# Computed effects of nanobody swaps against a flavin reductase like domain-containing protein

Target, the flavin reductase like domain-containing protein from Actinomycetes: MDISDWPPLGVTAFTEAMAGHAASVAVITTRTPDGKACGLLVSTLCSYSVDPPSVLFAVGRSARSYPALTGCAAFGVHLLDRGHRELADIFAGRVDDKFAAVAWRWHGPVPRLDGVPQFLTCRTRRVVPDGDHAVMIGGVVALETDDDTGPVRDDPLIYYRRRLGSWETVFGDSRSGALTD

Starting nanobody: QVQLQESGGGLVQAGGSLRLSCAASGGTFSDYYMAWFRQAPGKAREFAAGISSTGAATDYEDSVKGRFTISRDNAKNTMYLQMNSLKPEDTAVYYCAAGGMPIYGYDYSEDDFEYWGKGTQVTVSS

No laboratory binding data enter this note: every structure, contact and effect described is a computational prediction. Residues are numbered sequentially along each chain.

## Pro102Val + Asp112Tyr

Both swaps fell in the binder's CDR3. Pro102 made only light contact with target Tyr159, and Asp112 had no steady partner on the target. Set against the starting design, this candidate was predicted to destabilize the complex strongly, so the start remained the running best. Neither new side chain could be placed reliably, and the contacts therefore do not show which swap did the harm, or how.

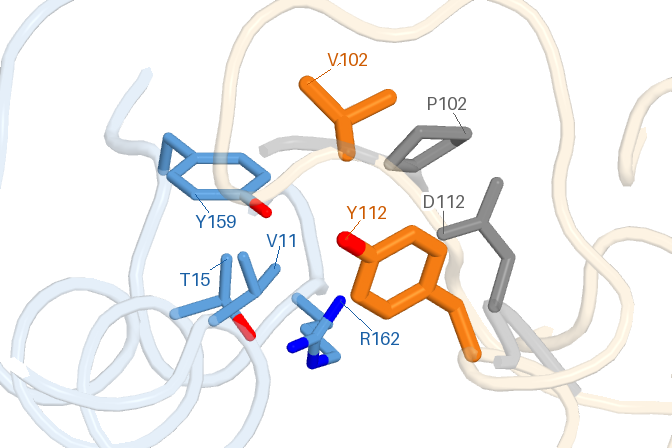
Pro102Val + Asp112Tyr near target Val11, Thr15, Tyr159 and Arg162, with the old side chains gray, the new ones orange and the target residues blue. In every panel, a dashed line is a polar contact in that particular model; the description keeps to bonds found in a majority of the models.

## Ser52Ala + Ile103Leu

Ser52, in CDR2, packed against target Asp89. Ile103, in CDR3, packed on target Thr15, Met18, Ala19 and Tyr159, and its backbone hydrogen-bonded to Tyr159. The pair was expected to enhance affinity, and both swaps were carried forward as the new running best. Ala52 kept its packing on Asp89. Leu103 kept the backbone bond and all its packing partners except Ala19. With so little changed, the contacts neither explain the gain nor divide it between the swaps.

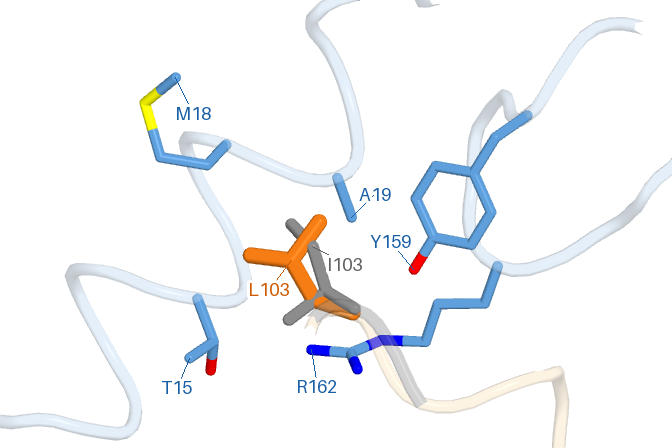
Ile103Leu beside target Thr15, Met18, Ala19, Tyr159 and Arg162.

## Ala56Phe + Gly100Tyr

Ala56, in CDR2, packed on target Glu86 and Ile90, while Gly100, in CDR3, lightly touched target Arg162. Putting an aromatic ring at each position was expected to hurt, and the running best stood. Phe56 reached the same two residues as alanine had, and Tyr100 packed on Arg162. Elsewhere, binder Glu114 gained a salt bridge with Arg162, but binder Asp62 came close to target Asp96. Repulsion between those two negative charges may have been part of the cost; the share of each swap is unknown.

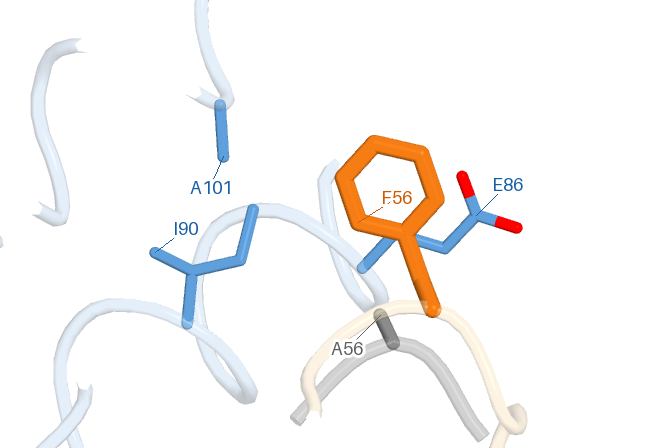
Ala56Phe near target Glu86, Ile90 and Ala101.

## Leu103Ser

This swap tested position 103 alone. In the running best, Leu103 packed on target Thr15, Met18 and Tyr159 and held a backbone hydrogen bond to Tyr159. Serine there was predicted to reduce affinity by a large margin, and leucine was retained. The model found no trustworthy position for Ser103. A small polar side chain probably fills this largely nonpolar site poorly.

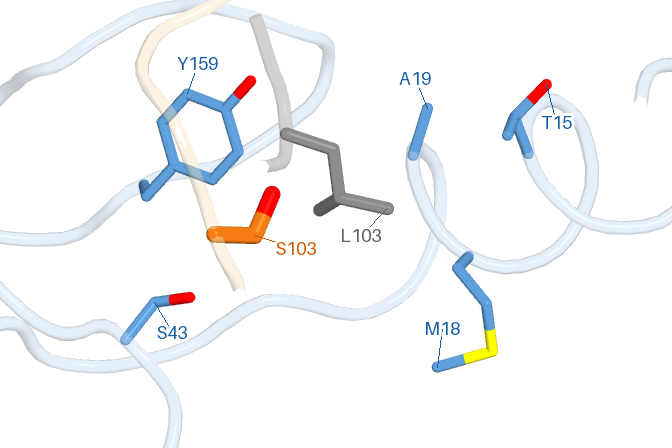
Leu103Ser near target Thr15, Met18, Ala19, Ser43 and Tyr159.

## Gly100Val

Gly100 again started from a light contact with target Arg162. The candidate was predicted to destabilize the complex, leaving the running best in place. Val100 did pack on Arg162, yet Leu103 lost its packing on target Thr15 and Tyr104 lost its packing on target Phe14. The likeliest reading is that the added bulk disturbed neighboring CDR3 contacts worth more than the one gained.

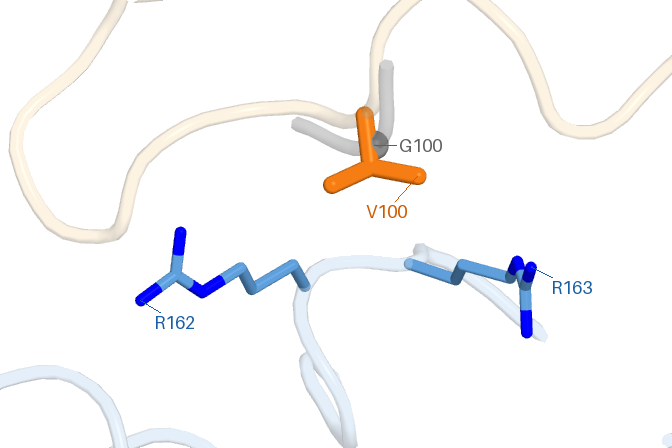
Gly100Val beside target Arg162 and Arg163.

## Asp31Glu + Leu103Ile

Asp31, in CDR1, packed on target Arg163 and formed a salt bridge with it; Leu103 sat against Thr15, Met18 and Tyr159 as before. Together the swaps were expected to reduce affinity, and neither was kept. Glu31 only grazed target Arg85 and Arg163, without the salt bridge. Ile103 packed on target Leu41, Ser43 and Tyr159 instead, losing its backbone hydrogen bond, and Tyr104 lost Phe14. Loss of the charge pairing at Arg163 probably contributed, but the two swaps cannot be separated.

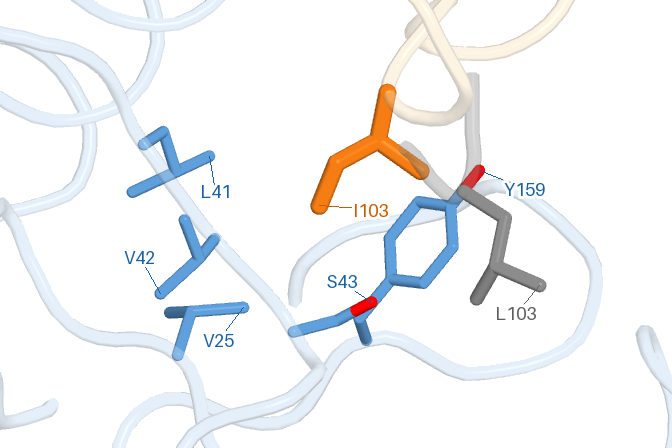
Leu103Ile near target Val25, Leu41, Val42, Ser43 and Tyr159.

## Met101Leu + Tyr106Asp

Met101, in CDR3, packed on target Tyr159 and Leu164, with backbone hydrogen bonds to Tyr159 and to the backbone of Arg162. Tyr106, also in CDR3, packed on target Ala92 and Gly93. This combination was expected to hurt, and the running best did not change. The binder shifted on the target. Leu101 held Tyr159 and Leu164 and added Ala92, but lost the link to Arg162. Asp106 moved to target Ser62, with packing and a backbone hydrogen bond. Pro102 gained Ala92, whereas Thr54 lost Arg85 and Leu103 lost Thr15 and Met18. Those packing losses likely outweighed the gains, though the pair does not show which swap caused them.

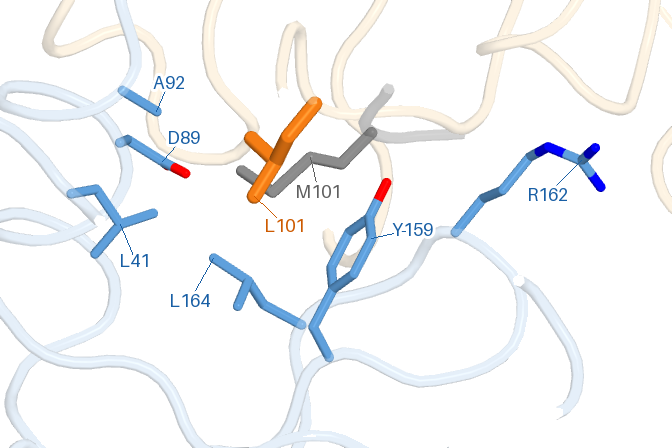
Met101Leu near target Leu41, Asp89, Ala92, Tyr159, Arg162 and Leu164.

## Ser53Ala

Ser53, in CDR2, hydrogen-bonded to target Arg85 and Asp89. Its replacement by alanine, tested alone, was predicted to stabilize the complex, and Ala53 joined the running best. The new side chain only lightly touched Arg85 and Asp89. Tyr33 gained packing on Asp89, while Tyr106 lost Ala92. Perhaps the serine's hydrogen bonds barely repaid the cost of stripping water from its polar group.

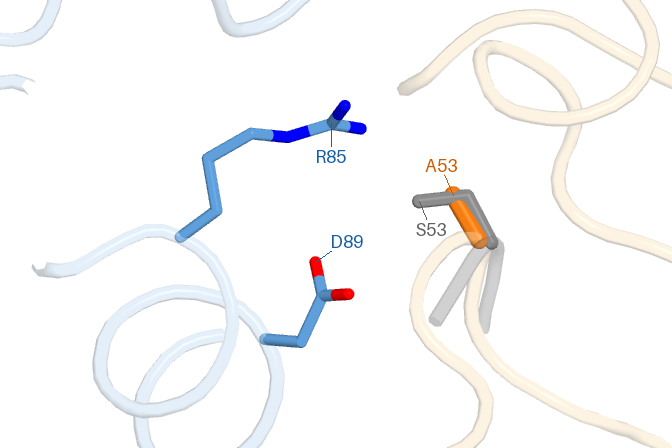
Ser53Ala beside target Arg85 and Asp89.

## Tyr106Asp, with Ala53 in place

Here the aspartate was tried without a partner swap. Tyr106 now packed on target Gly93 only. The candidate was expected to reduce affinity strongly, and tyrosine stayed. The binder shifted again: Asp106 formed a salt bridge with target Arg64 and packed on Arg94. Asp31 gained a backbone hydrogen bond to Arg85, Asp59 a hydrogen bond to the backbone of Arg94, and Met101 packing on Ala92. In exchange, Tyr33 lost both its hydrogen bond to Asp89 and its packing there, and Thr54 lost Arg85. The new charge pairing probably did not make up for these losses.

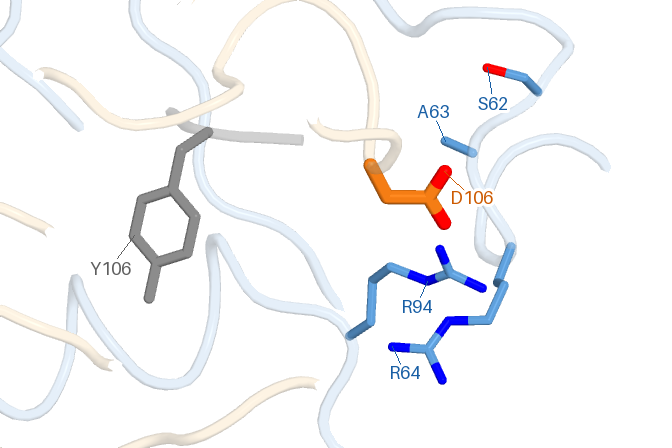
Tyr106Asp near target Ser62, Ala63, Arg64 and Arg94.

## Met101Leu + Phe113Tyr

Met101 still packed on target Tyr159 and Leu164 and kept its backbone hydrogen bonds to Tyr159 and Arg162. Phe113, late in CDR3, had no steady target contact. The pair was predicted to stabilize the complex, and both swaps entered the running best. Leu101 reproduced every methionine contact, and Tyr113 made none. Elsewhere, Tyr104 gained packing on target His133 and Tyr108 on target Arg94. These added aromatic contacts may account for the benefit, but not for which swap produced it.

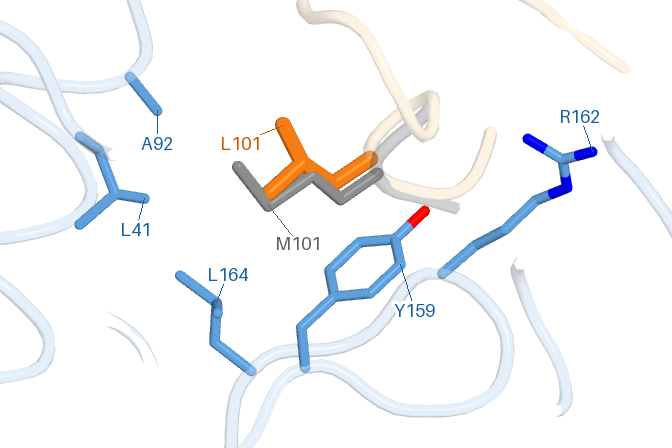
Met101Leu near target Leu41, Ala92, Tyr159, Arg162 and Leu164.

## Ser30Leu + Leu103Val

Ser30, in CDR1, made a backbone hydrogen bond to target Arg85; Leu103 kept its packing on Thr15, Met18 and Tyr159 and its backbone bond to Tyr159. A large loss of affinity was expected from this candidate, and the running best was untouched. Leu30 merely brushed Arg85, and Val103 packed on Met18 alone. Losing two hydrogen bonds and much of the packing at 103 plausibly explains the result, with the blame undivided.

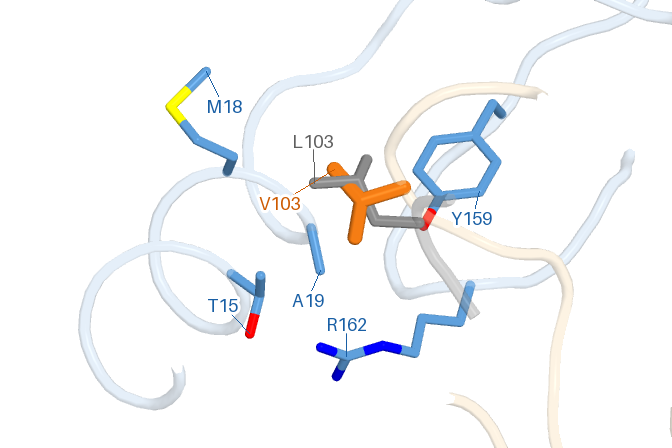
Leu103Val near target Thr15, Met18, Ala19, Tyr159 and Arg162.

## Tyr106Asp, with Leu101 and Tyr113 in place

Tyr106 by this stage only lightly touched target Arg94. Aspartate was once more predicted to destabilize the complex strongly, and it was not adopted. Asp106 and Asp59 both packed on Arg94, but the binder shifted, Thr54 lost Arg85 and Glu86, and Ala56 lost Ile90. Negative charge near Arg94 probably could not offset the weakened CDR2 contacts.

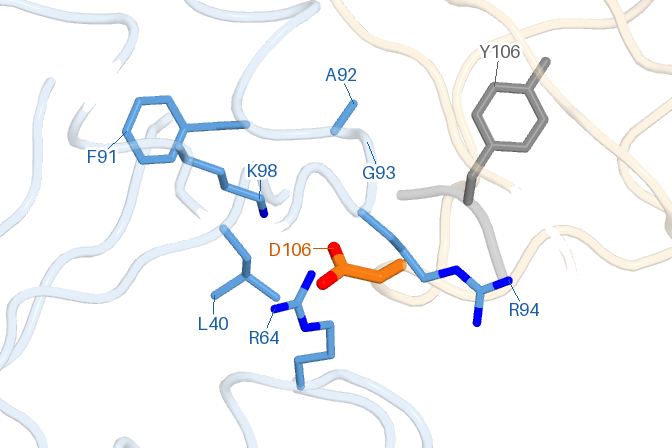
Tyr106Asp near target Leu40, Arg64, Phe91, Ala92, Gly93, Arg94 and Lys98.

## Glu114Asp

Glu114, near the end of CDR3, had no steady target contact. Shortening it by one carbon was expected to hurt, so glutamate remained. Asp114 touched nothing on the target either, but Tyr104 lost its packing on His133. That loss fits the outcome; how the swap caused it, the contacts do not show.

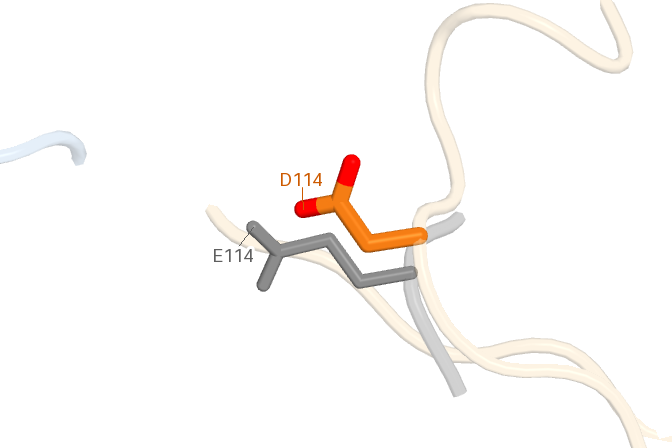
Glu114Asp, with no target residue close enough to be drawn.

## Gly100Arg + Asp107Ala

Gly100 lightly touched target Arg162, and Asp107, also in CDR3, lightly touched target Arg94. The pair was predicted to reduce affinity strongly, and the running best held. Neither new side chain could be placed with confidence. Charge offers a tentative reason: the swaps brought a positive group toward one arginine and removed a negative group near another.

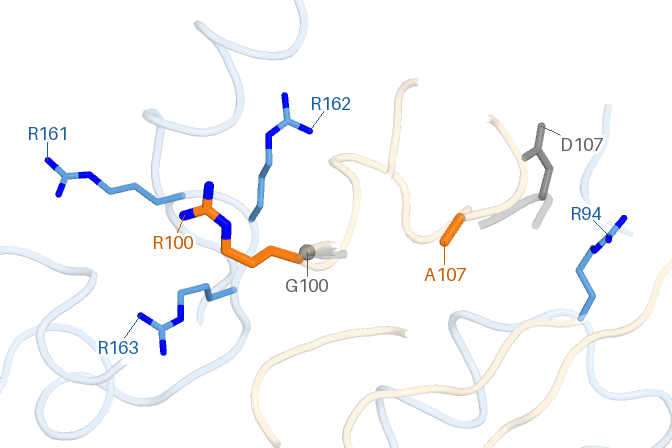
Gly100Arg + Asp107Ala near target Arg94, Arg161, Arg162 and Arg163.

## Tyr106Phe + Asp107Gln

Tyr106 and Asp107 each lightly touched target Arg94. Replacing both was expected to hurt badly, and neither swap was retained. Phe106 packed on target Gly93, and Gln107 had no steady contact. Tyr108 gained a hydrogen bond to Arg94, but Ala57 lost Ile90 and Tyr104 lost His133. Removing the negative charge near Arg94 may have contributed, although the pair leaves each swap's share open.

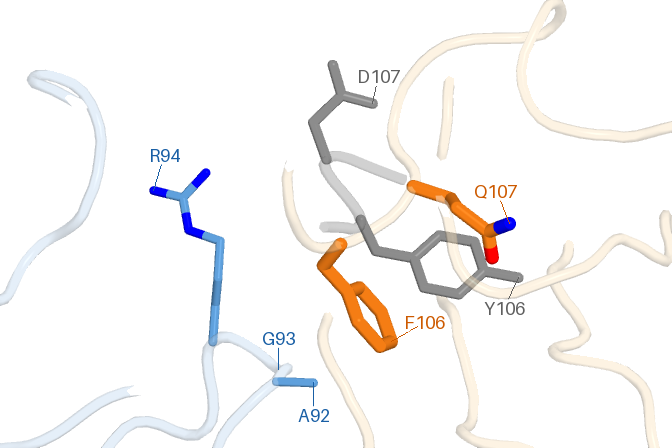
Tyr106Phe + Asp107Gln near target Ala92, Gly93 and Arg94.

## Final design

The overall best was the Met101Leu + Phe113Tyr candidate, which also carried Ser52Ala, Ile103Leu and Ser53Ala. It was predicted to bind far more strongly than the start, through an interface modelled with confidence.

Final nanobody: QVQLQESGGGLVQAGGSLRLSCAASGGTFSDYYMAWFRQAPGKAREFAAGIAATGAATDYEDSVKGRFTISRDNAKNTMYLQMNSLKPEDTAVYYCAAGGLPLYGYDYSEDDYEYWGKGTQVTVSS

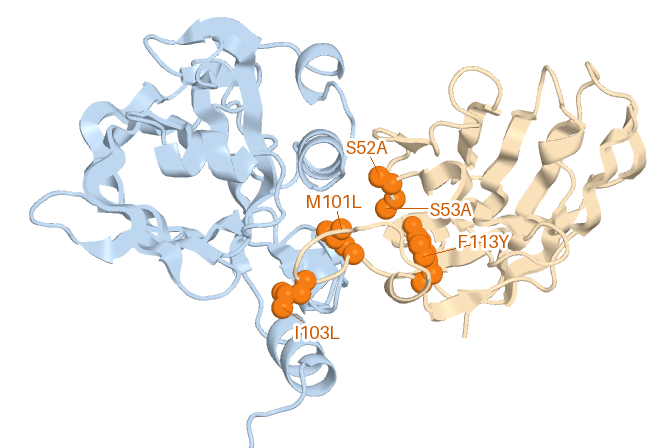
The whole final complex, with the target pale blue, the binder pale orange and the side chains that differ from the start shown as orange spheres.

## What this target wants from a binder

The predictions favor a nonpolar CDR3 core. Leucine at 103 suits target Thr15, Met18 and Tyr159: serine alone was strongly unfavorable, while isoleucine and valine lost ground only in pairs. Leucine at 101 serves Tyr159 and Leu164 with the same contacts as methionine. Tyr104 adds aromatic packing on Thr15 and His133, and Tyr108 packs on Arg94.

Around this core, the computed interface relies on polar and charged partners. Asp31 pairs with Arg85 and Arg163, Lys65 with Asp96, and Tyr33 and Thr54 hydrogen-bond to Asp89. Ser30 contributes a backbone hydrogen bond to Arg85. In CDR2, small residues at 52, 53, 56 and 57 fit against the helix bearing Glu86, Asp89 and Ile90; only alanine at 53 was supported by a swap made alone.

The predictions advise against side chains at Gly100, where valine alone hurt and tyrosine and arginine failed in pairs. They also advise against aspartate at 106, unfavorable in every background tried, and against shortening Glu114. Keeping Asp107 near Arg94 looks prudent, but it was replaced only alongside other swaps. New contacts did not guarantee a better prediction: several candidates gained a salt bridge or packing and still fell behind.